Varying a nanobody against a bacterial response regulator

The target is a response regulator from Alphaproteobacteria: MRTIAVVDDSPSMLQGLGRLLSAHGFHVRTFASAEAFLEAYVECEADCLLLDIHLGGISGIDLQRQLIALGSELPVIMMTAIHNEVTRQEAFDAGCVAYLKKPFLSKLLIDAIGRIP

The starting binder is a nanobody of 123 residues: EVQLVESGGGLVQPGGSLRLSCAASGFKYFSRSIIGWVRRAPGKGEELVARIIIGVGETYYADSVKGRFTISADISKNTAYLQMNSLRVEDTAVYYCARLYLRATSPSDARIWGQGTLVTVSS

The site spans two helical stretches of the target and their adjoining loops. It offers the acidic side chains of E39, E43, E45, D47 and E73, along with hydrophobic surface from L38, Y41, V42, L70 and L74. The binder's CDR1 loop lies against the region around target E45, CDR2 rests on target L70, and CDR3 reaches the helix carrying target E39 and V42. Residues are numbered sequentially along each chain, without an antibody numbering scheme.

Each variant is made from the best design so far, called the incumbent, and compared with it. All structures and changes in binding are computed predictions, and none has been checked by measurement.

The first variant changes V to L at position 56, in CDR2. Per the model, this edit probably impairs recognition of the target. The valine rests against target L70, whereas the leucine variant cannot be placed on the target with confidence. Leucine is also hydrophobic but reaches farther, which suggests that room here is limited. V56 stays.

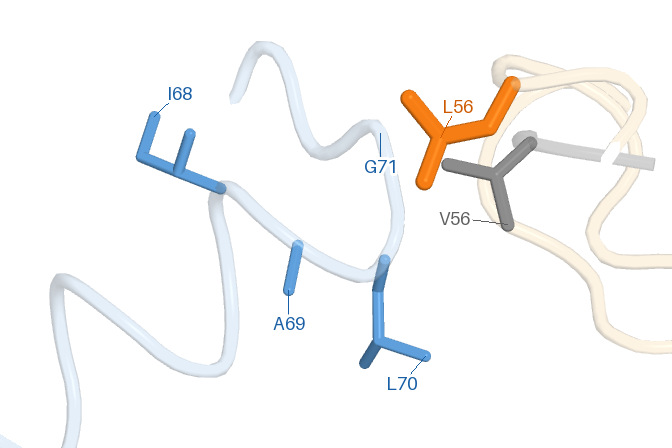
V to L at position 56 beside target A69, L70 and G71, with the old side chain gray, the new one orange and target residues blue. Only one of the repeated predictions is pictured each time, with dashes for its possible hydrogen bonds; a bond that most other predictions lack is treated as absent in the text.

With G to D at position 55, the binder is expected to bind much less tightly. This CDR2 glycine only grazes target L70 and G71, and no reliable complex emerges with aspartate. The edit may constrain a loop that needs glycine's flexibility, while also bringing a negative charge near target E73. The incumbent keeps G55.

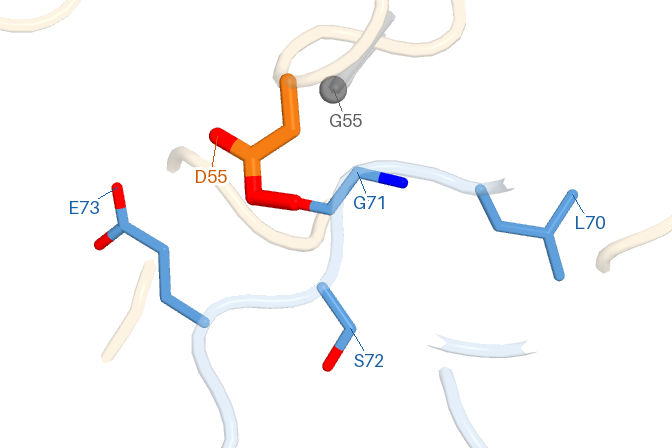
G to D at position 55, with target L70, G71, S72 and E73.

The binder with Y to R at position 101, in CDR3, is predicted to outbind the incumbent by a wide margin. Tyrosine lies against target E39, and arginine forms a salt bridge with the same residue. The likely lesson is that a carboxylate is better served by a positive partner than by an aromatic ring. This variant becomes the incumbent.

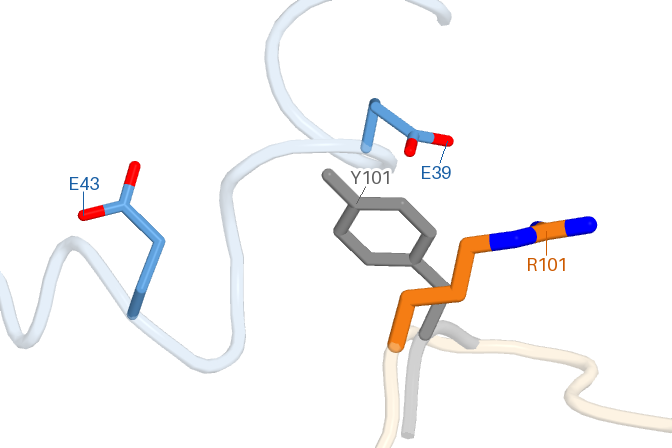
Y to R at position 101, with target E39 and E43.

The computed effect of R to Y at position 32, judged against the incumbent, is a large reduction in binding. This CDR1 arginine lies against target Y41 and L74 and donates a hydrogen bond to the backbone of target A46. The tyrosine variant has no dependable placement. A rigid ring probably cannot reproduce that combination of flexible stem and polar tip, and R32 is retained.

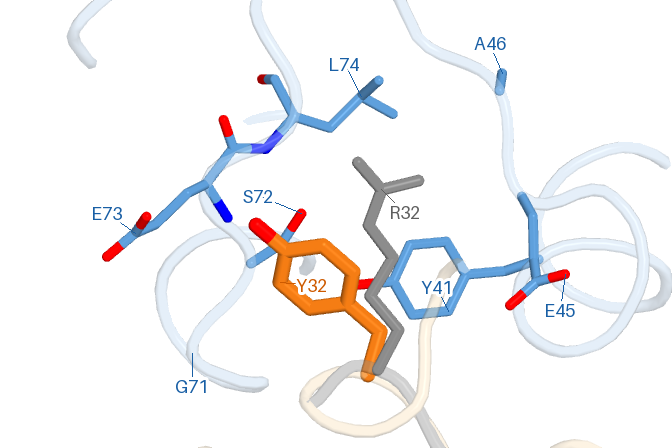
R to Y at position 32, overlaid on the earlier design's pose, with target Y41, A46 and L74.

Within CDR3, the change of R to K at position 99 sharply decreases predicted affinity. Arginine sits against target V42 and E43, and with lysine the binding arrangement becomes uncertain. Both residues are positive, so charge alone seems insufficient, and the broad, flat end of arginine may be what fits this helix. R99 remains.

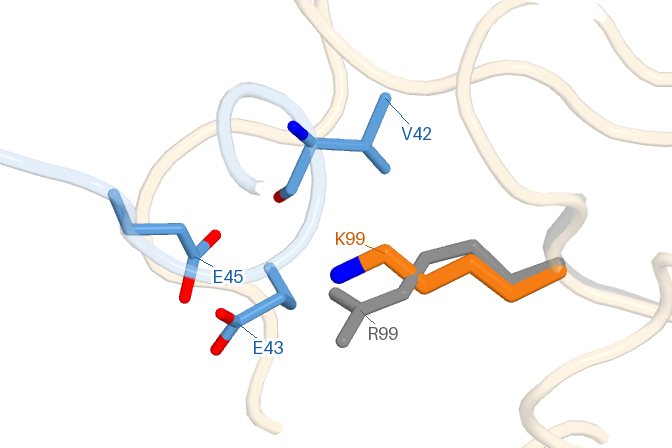
R to K at position 99, overlaid on the earlier design's pose, with target V42, E43 and E45.

Per the model, Y to D at position 29 probably impairs recognition severely. In CDR1, the tyrosine lies against target E45 and D47, with a backbone hydrogen bond to the former and a hydrogen bond to the latter. The variant yields no trustworthy complex, plausibly because it removes the ring and sets an acid beside acids. The edit is dropped.

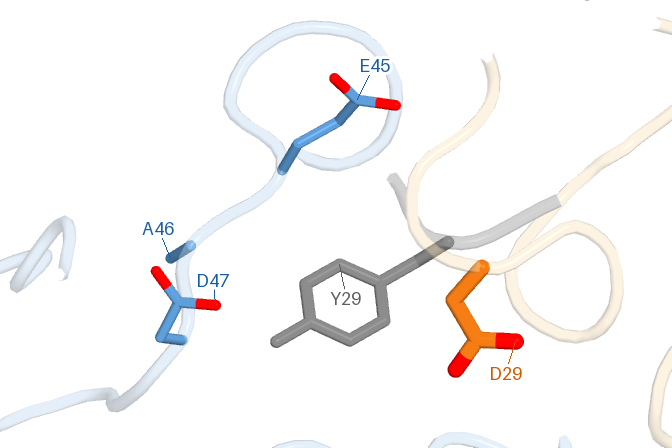
Y to D at position 29, with target E45, A46 and D47.

With F to D at position 27, the binder is expected to bind far less tightly. This CDR1 phenylalanine hardly reaches target E45, so its contacts do not explain why the variant lacks a convincing placement. The ring may support the loop's shape, or the added charge may be repelled by the site. F27 is kept.

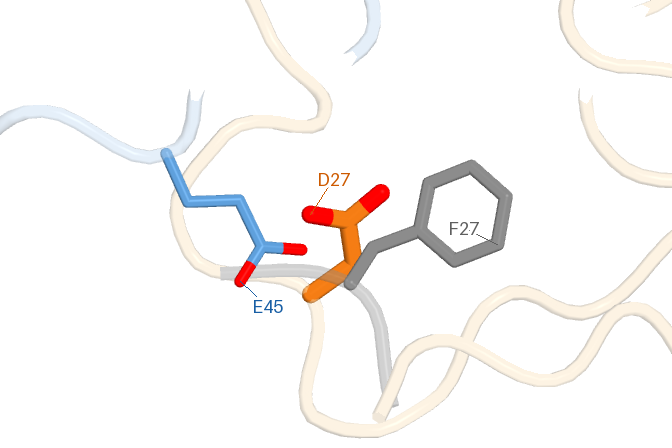
F to D at position 27, with target E45.

The binder with K to Y at position 28 falls far behind the incumbent in the prediction. The CDR1 lysine forms a salt bridge with target D47, leans on target E45 and makes a backbone hydrogen bond to it. With tyrosine, the model settles on no clear arrangement. Loss of the charge pair is a likely cause, and K28 stays.

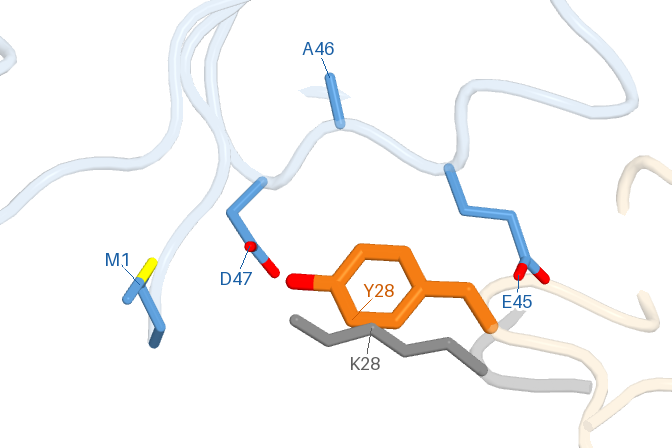
K to Y at position 28, overlaid on the earlier design's pose, with target M1, E45 and D47.

The modelled effect of I to V at position 34, in CDR1, is an improvement in binding. Both side chains rest on target V42, so the contacts leave the gain unexplained. Valine keeps the branched, hydrophobic character with one carbon fewer and may simply fit more comfortably. The new incumbent carries V34 and R101.

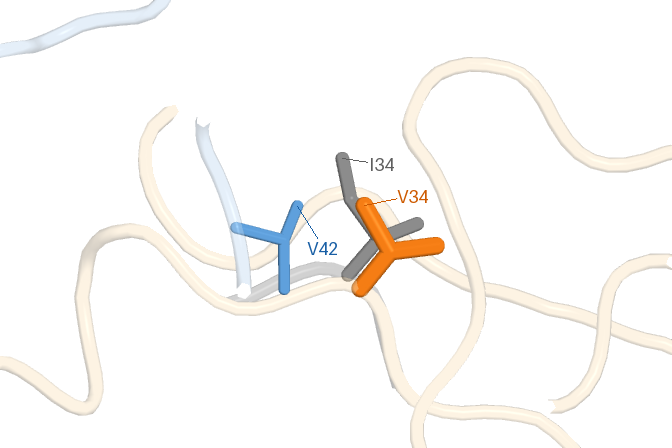
I to V at position 34, with target V42.

Changing Y to V at position 29 greatly decreases the binder's predicted affinity. Valine preserves the backbone hydrogen bond to target E45 but gives up the packing against that residue and the hydrogen bond to target D47. This suggests that the tyrosine side chain contributes much that the main chain cannot supply alone. The incumbent is unchanged.

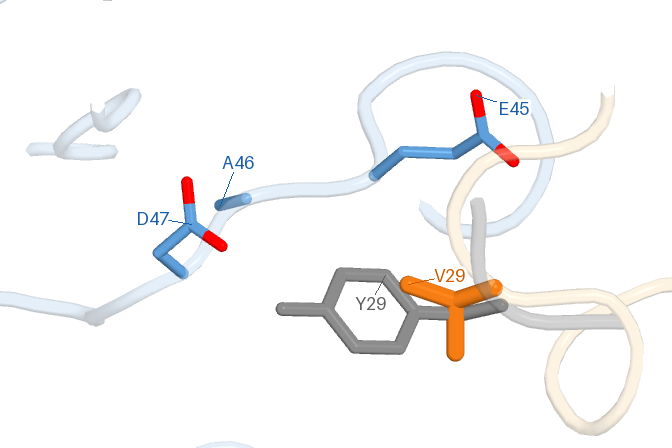
Y to V at position 29, with target E45, A46 and D47.

Per the model, Y to H at position 29 probably weakens recognition. Histidine retains the hydrogen bonds to target E45 and D47 and still lies against E45, while binder R99 gains a salt bridge to that glutamate. These contacts do not account for the decline. A smaller polar ring may be only a partial substitute for tyrosine, which would fit a milder loss than with valine or aspartate. Y29 remains.

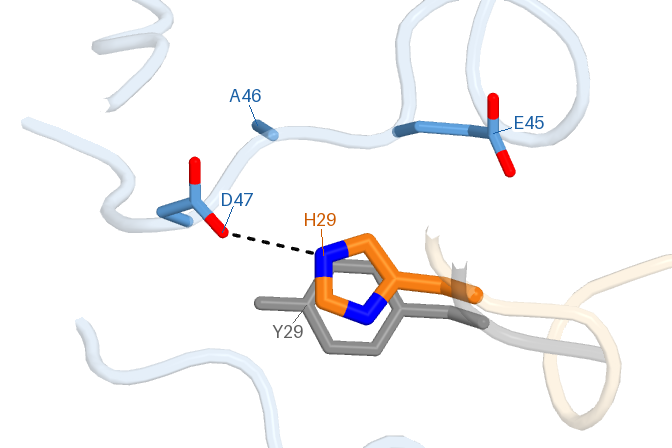
Y to H at position 29, with target E45, A46 and D47.

With G to R at position 55, the binder is expected to bind less tightly. Where glycine just brushes target L70 and G71, arginine presses against G71 and forms a salt bridge with target E73. Added contacts therefore need not improve a design. Taken with the aspartate result, this suggests that the loop prefers glycine and that a favorable charge only softens the cost of replacing it. G55 is retained.

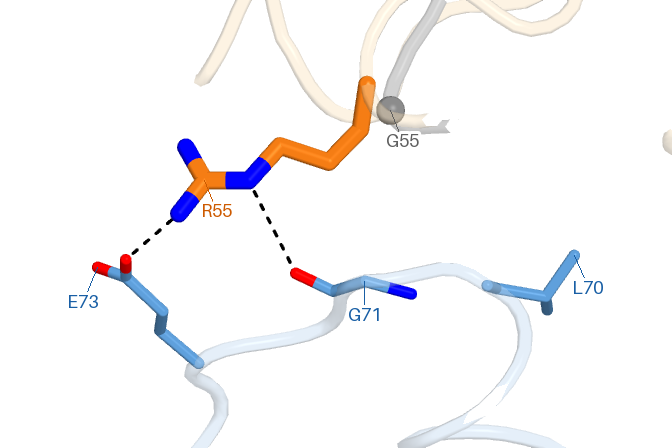
G to R at position 55, with target L70, G71 and E73.

The binder with R to D at position 32 is predicted to underperform the incumbent badly. Arginine reaches target Y41, L74 and the backbone of A46, while the aspartate variant cannot be positioned reliably. Aspartate is short and has no side-chain donor for a backbone carbonyl. As with tyrosine, arginine's reach and bonding geometry are probably missed, and the edit is set aside.

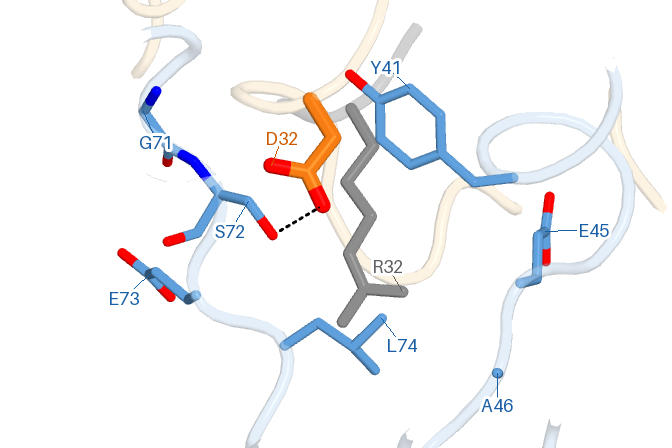
R to D at position 32, with target Y41, A46, E73 and L74.

The computed effect of K to E at position 28 is a large reduction in binding. The lysine that pairs with target D47 becomes an acid near both E45 and D47 of the target, and no credible complex results. Since neutral tyrosine also fares poorly, losing the positive charge may be damaging even without repulsion. The incumbent keeps K28.

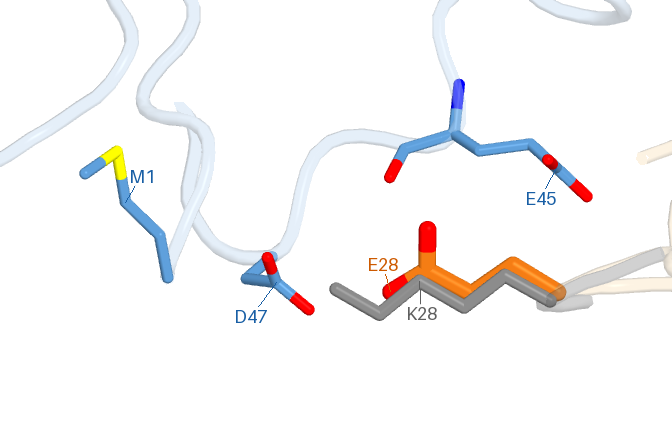
K to E at position 28, overlaid on the earlier design's pose, with target M1, E45 and D47.

Within CDR2, the change of V to S at position 56 increases predicted affinity. Serine still touches target L70, and the two backbones now share a hydrogen bond. Elsewhere, target E73 gains a hydrogen bond from binder S31 and a salt bridge with binder R32. A smaller residue may let the loop settle closer, consistent with the loss seen for the larger leucine. S56 joins V34 and R101 in the incumbent.

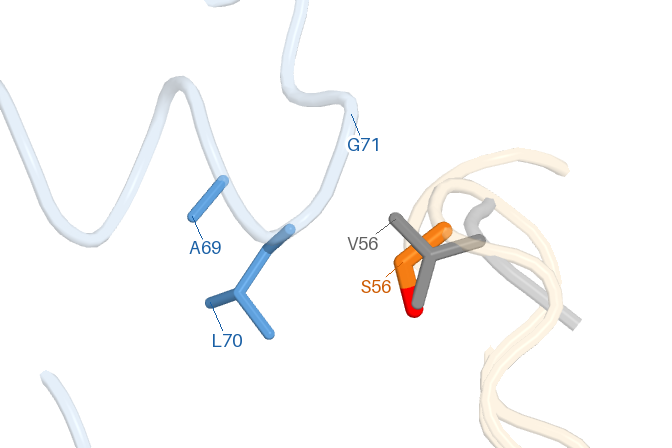
V to S at position 56, with target A69, L70 and G71.

Per the model, S to R at position 31, in CDR1, probably enhances recognition. Serine's hydrogen bond to target E73 gives way to a salt bridge, and the arginine lies along target G71 and E73. Binder R32 gives up its own bridge to E73 but now touches target S72 and bonds to its backbone, while binder L102 gains contact with target Y41. The neighboring arginines appear to divide this target loop between them. R31 is carried forward.

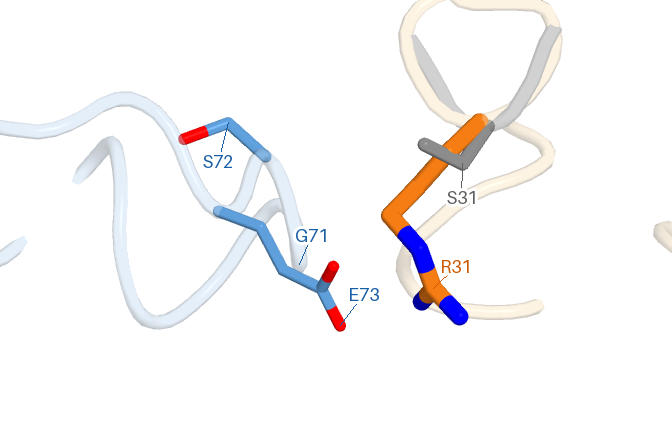
S to R at position 31, with target G71, S72 and E73.

With Y to D at position 29, now made in this updated incumbent, the binder is expected to bind much less tightly. Tyrosine engages target E45 and D47, whereas aspartate holds no lasting contact. Binder K28 gains a hydrogen bond to the backbone of target E45, but binder R31 loses its packing on target G71 and E73, and binder R32 its bond to target S72. The disturbance seems to spread along CDR1, and Y29 stays.

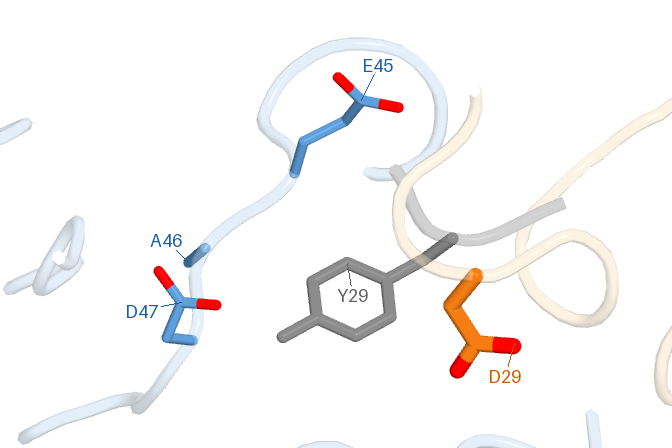
Y to D at position 29, shown with target E45, A46 and D47.

The best design of the series combines S to R at position 31, I to V at position 34, V to S at position 56 and Y to R at position 101. It is predicted to bind far better than the start, and its interface is modelled with confidence.

Its sequence is: EVQLVESGGGLVQPGGSLRLSCAASGFKYFRRSVIGWVRRAPGKGEELVARIIIGSGETYYADSVKGRFTISADISKNTAYLQMNSLRVEDTAVYYCARLRLRATSPSDARIWGQGTLVTVSS

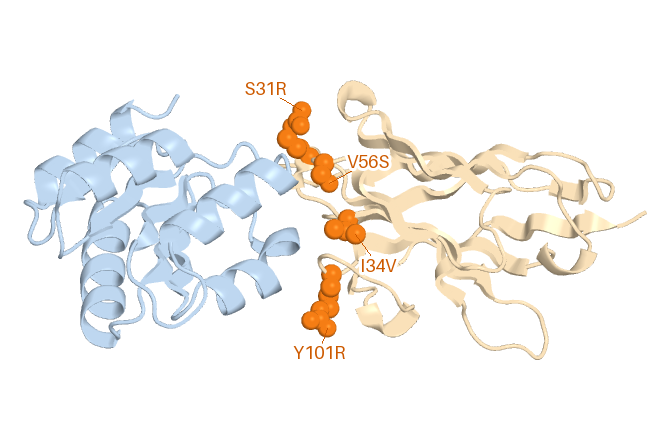
The whole final complex, with the target pale blue, the binder pale orange and the side chains that differ from the start as orange spheres.

Against this target, the predictions favor positive side chains placed where they can meet particular acids: binder K28 with target D47, R31 with target E73, and R101 with target E39. They also favor arginine at binder position 32, against target Y41, L74 and nearby backbone, and at position 99, against target V42 and E43. Binder position 29 does best with tyrosine, which combines packing and hydrogen bonding at target E45 and D47.

Around the hydrophobic patches, the predictions favor modest size at binder positions 34 and 56, with valine on target V42 and serine close to the backbone of target L70. Binder I53 and L102 also cover L70, though neither is varied here. The edits to avoid are acids at binder positions 27, 28, 29, 32 and 55, tyrosine at 28 or 32, smaller substitutes for Y29, lysine at 99 and added bulk at 56. Position 55 is best left as glycine, even when a replacement offers a salt bridge.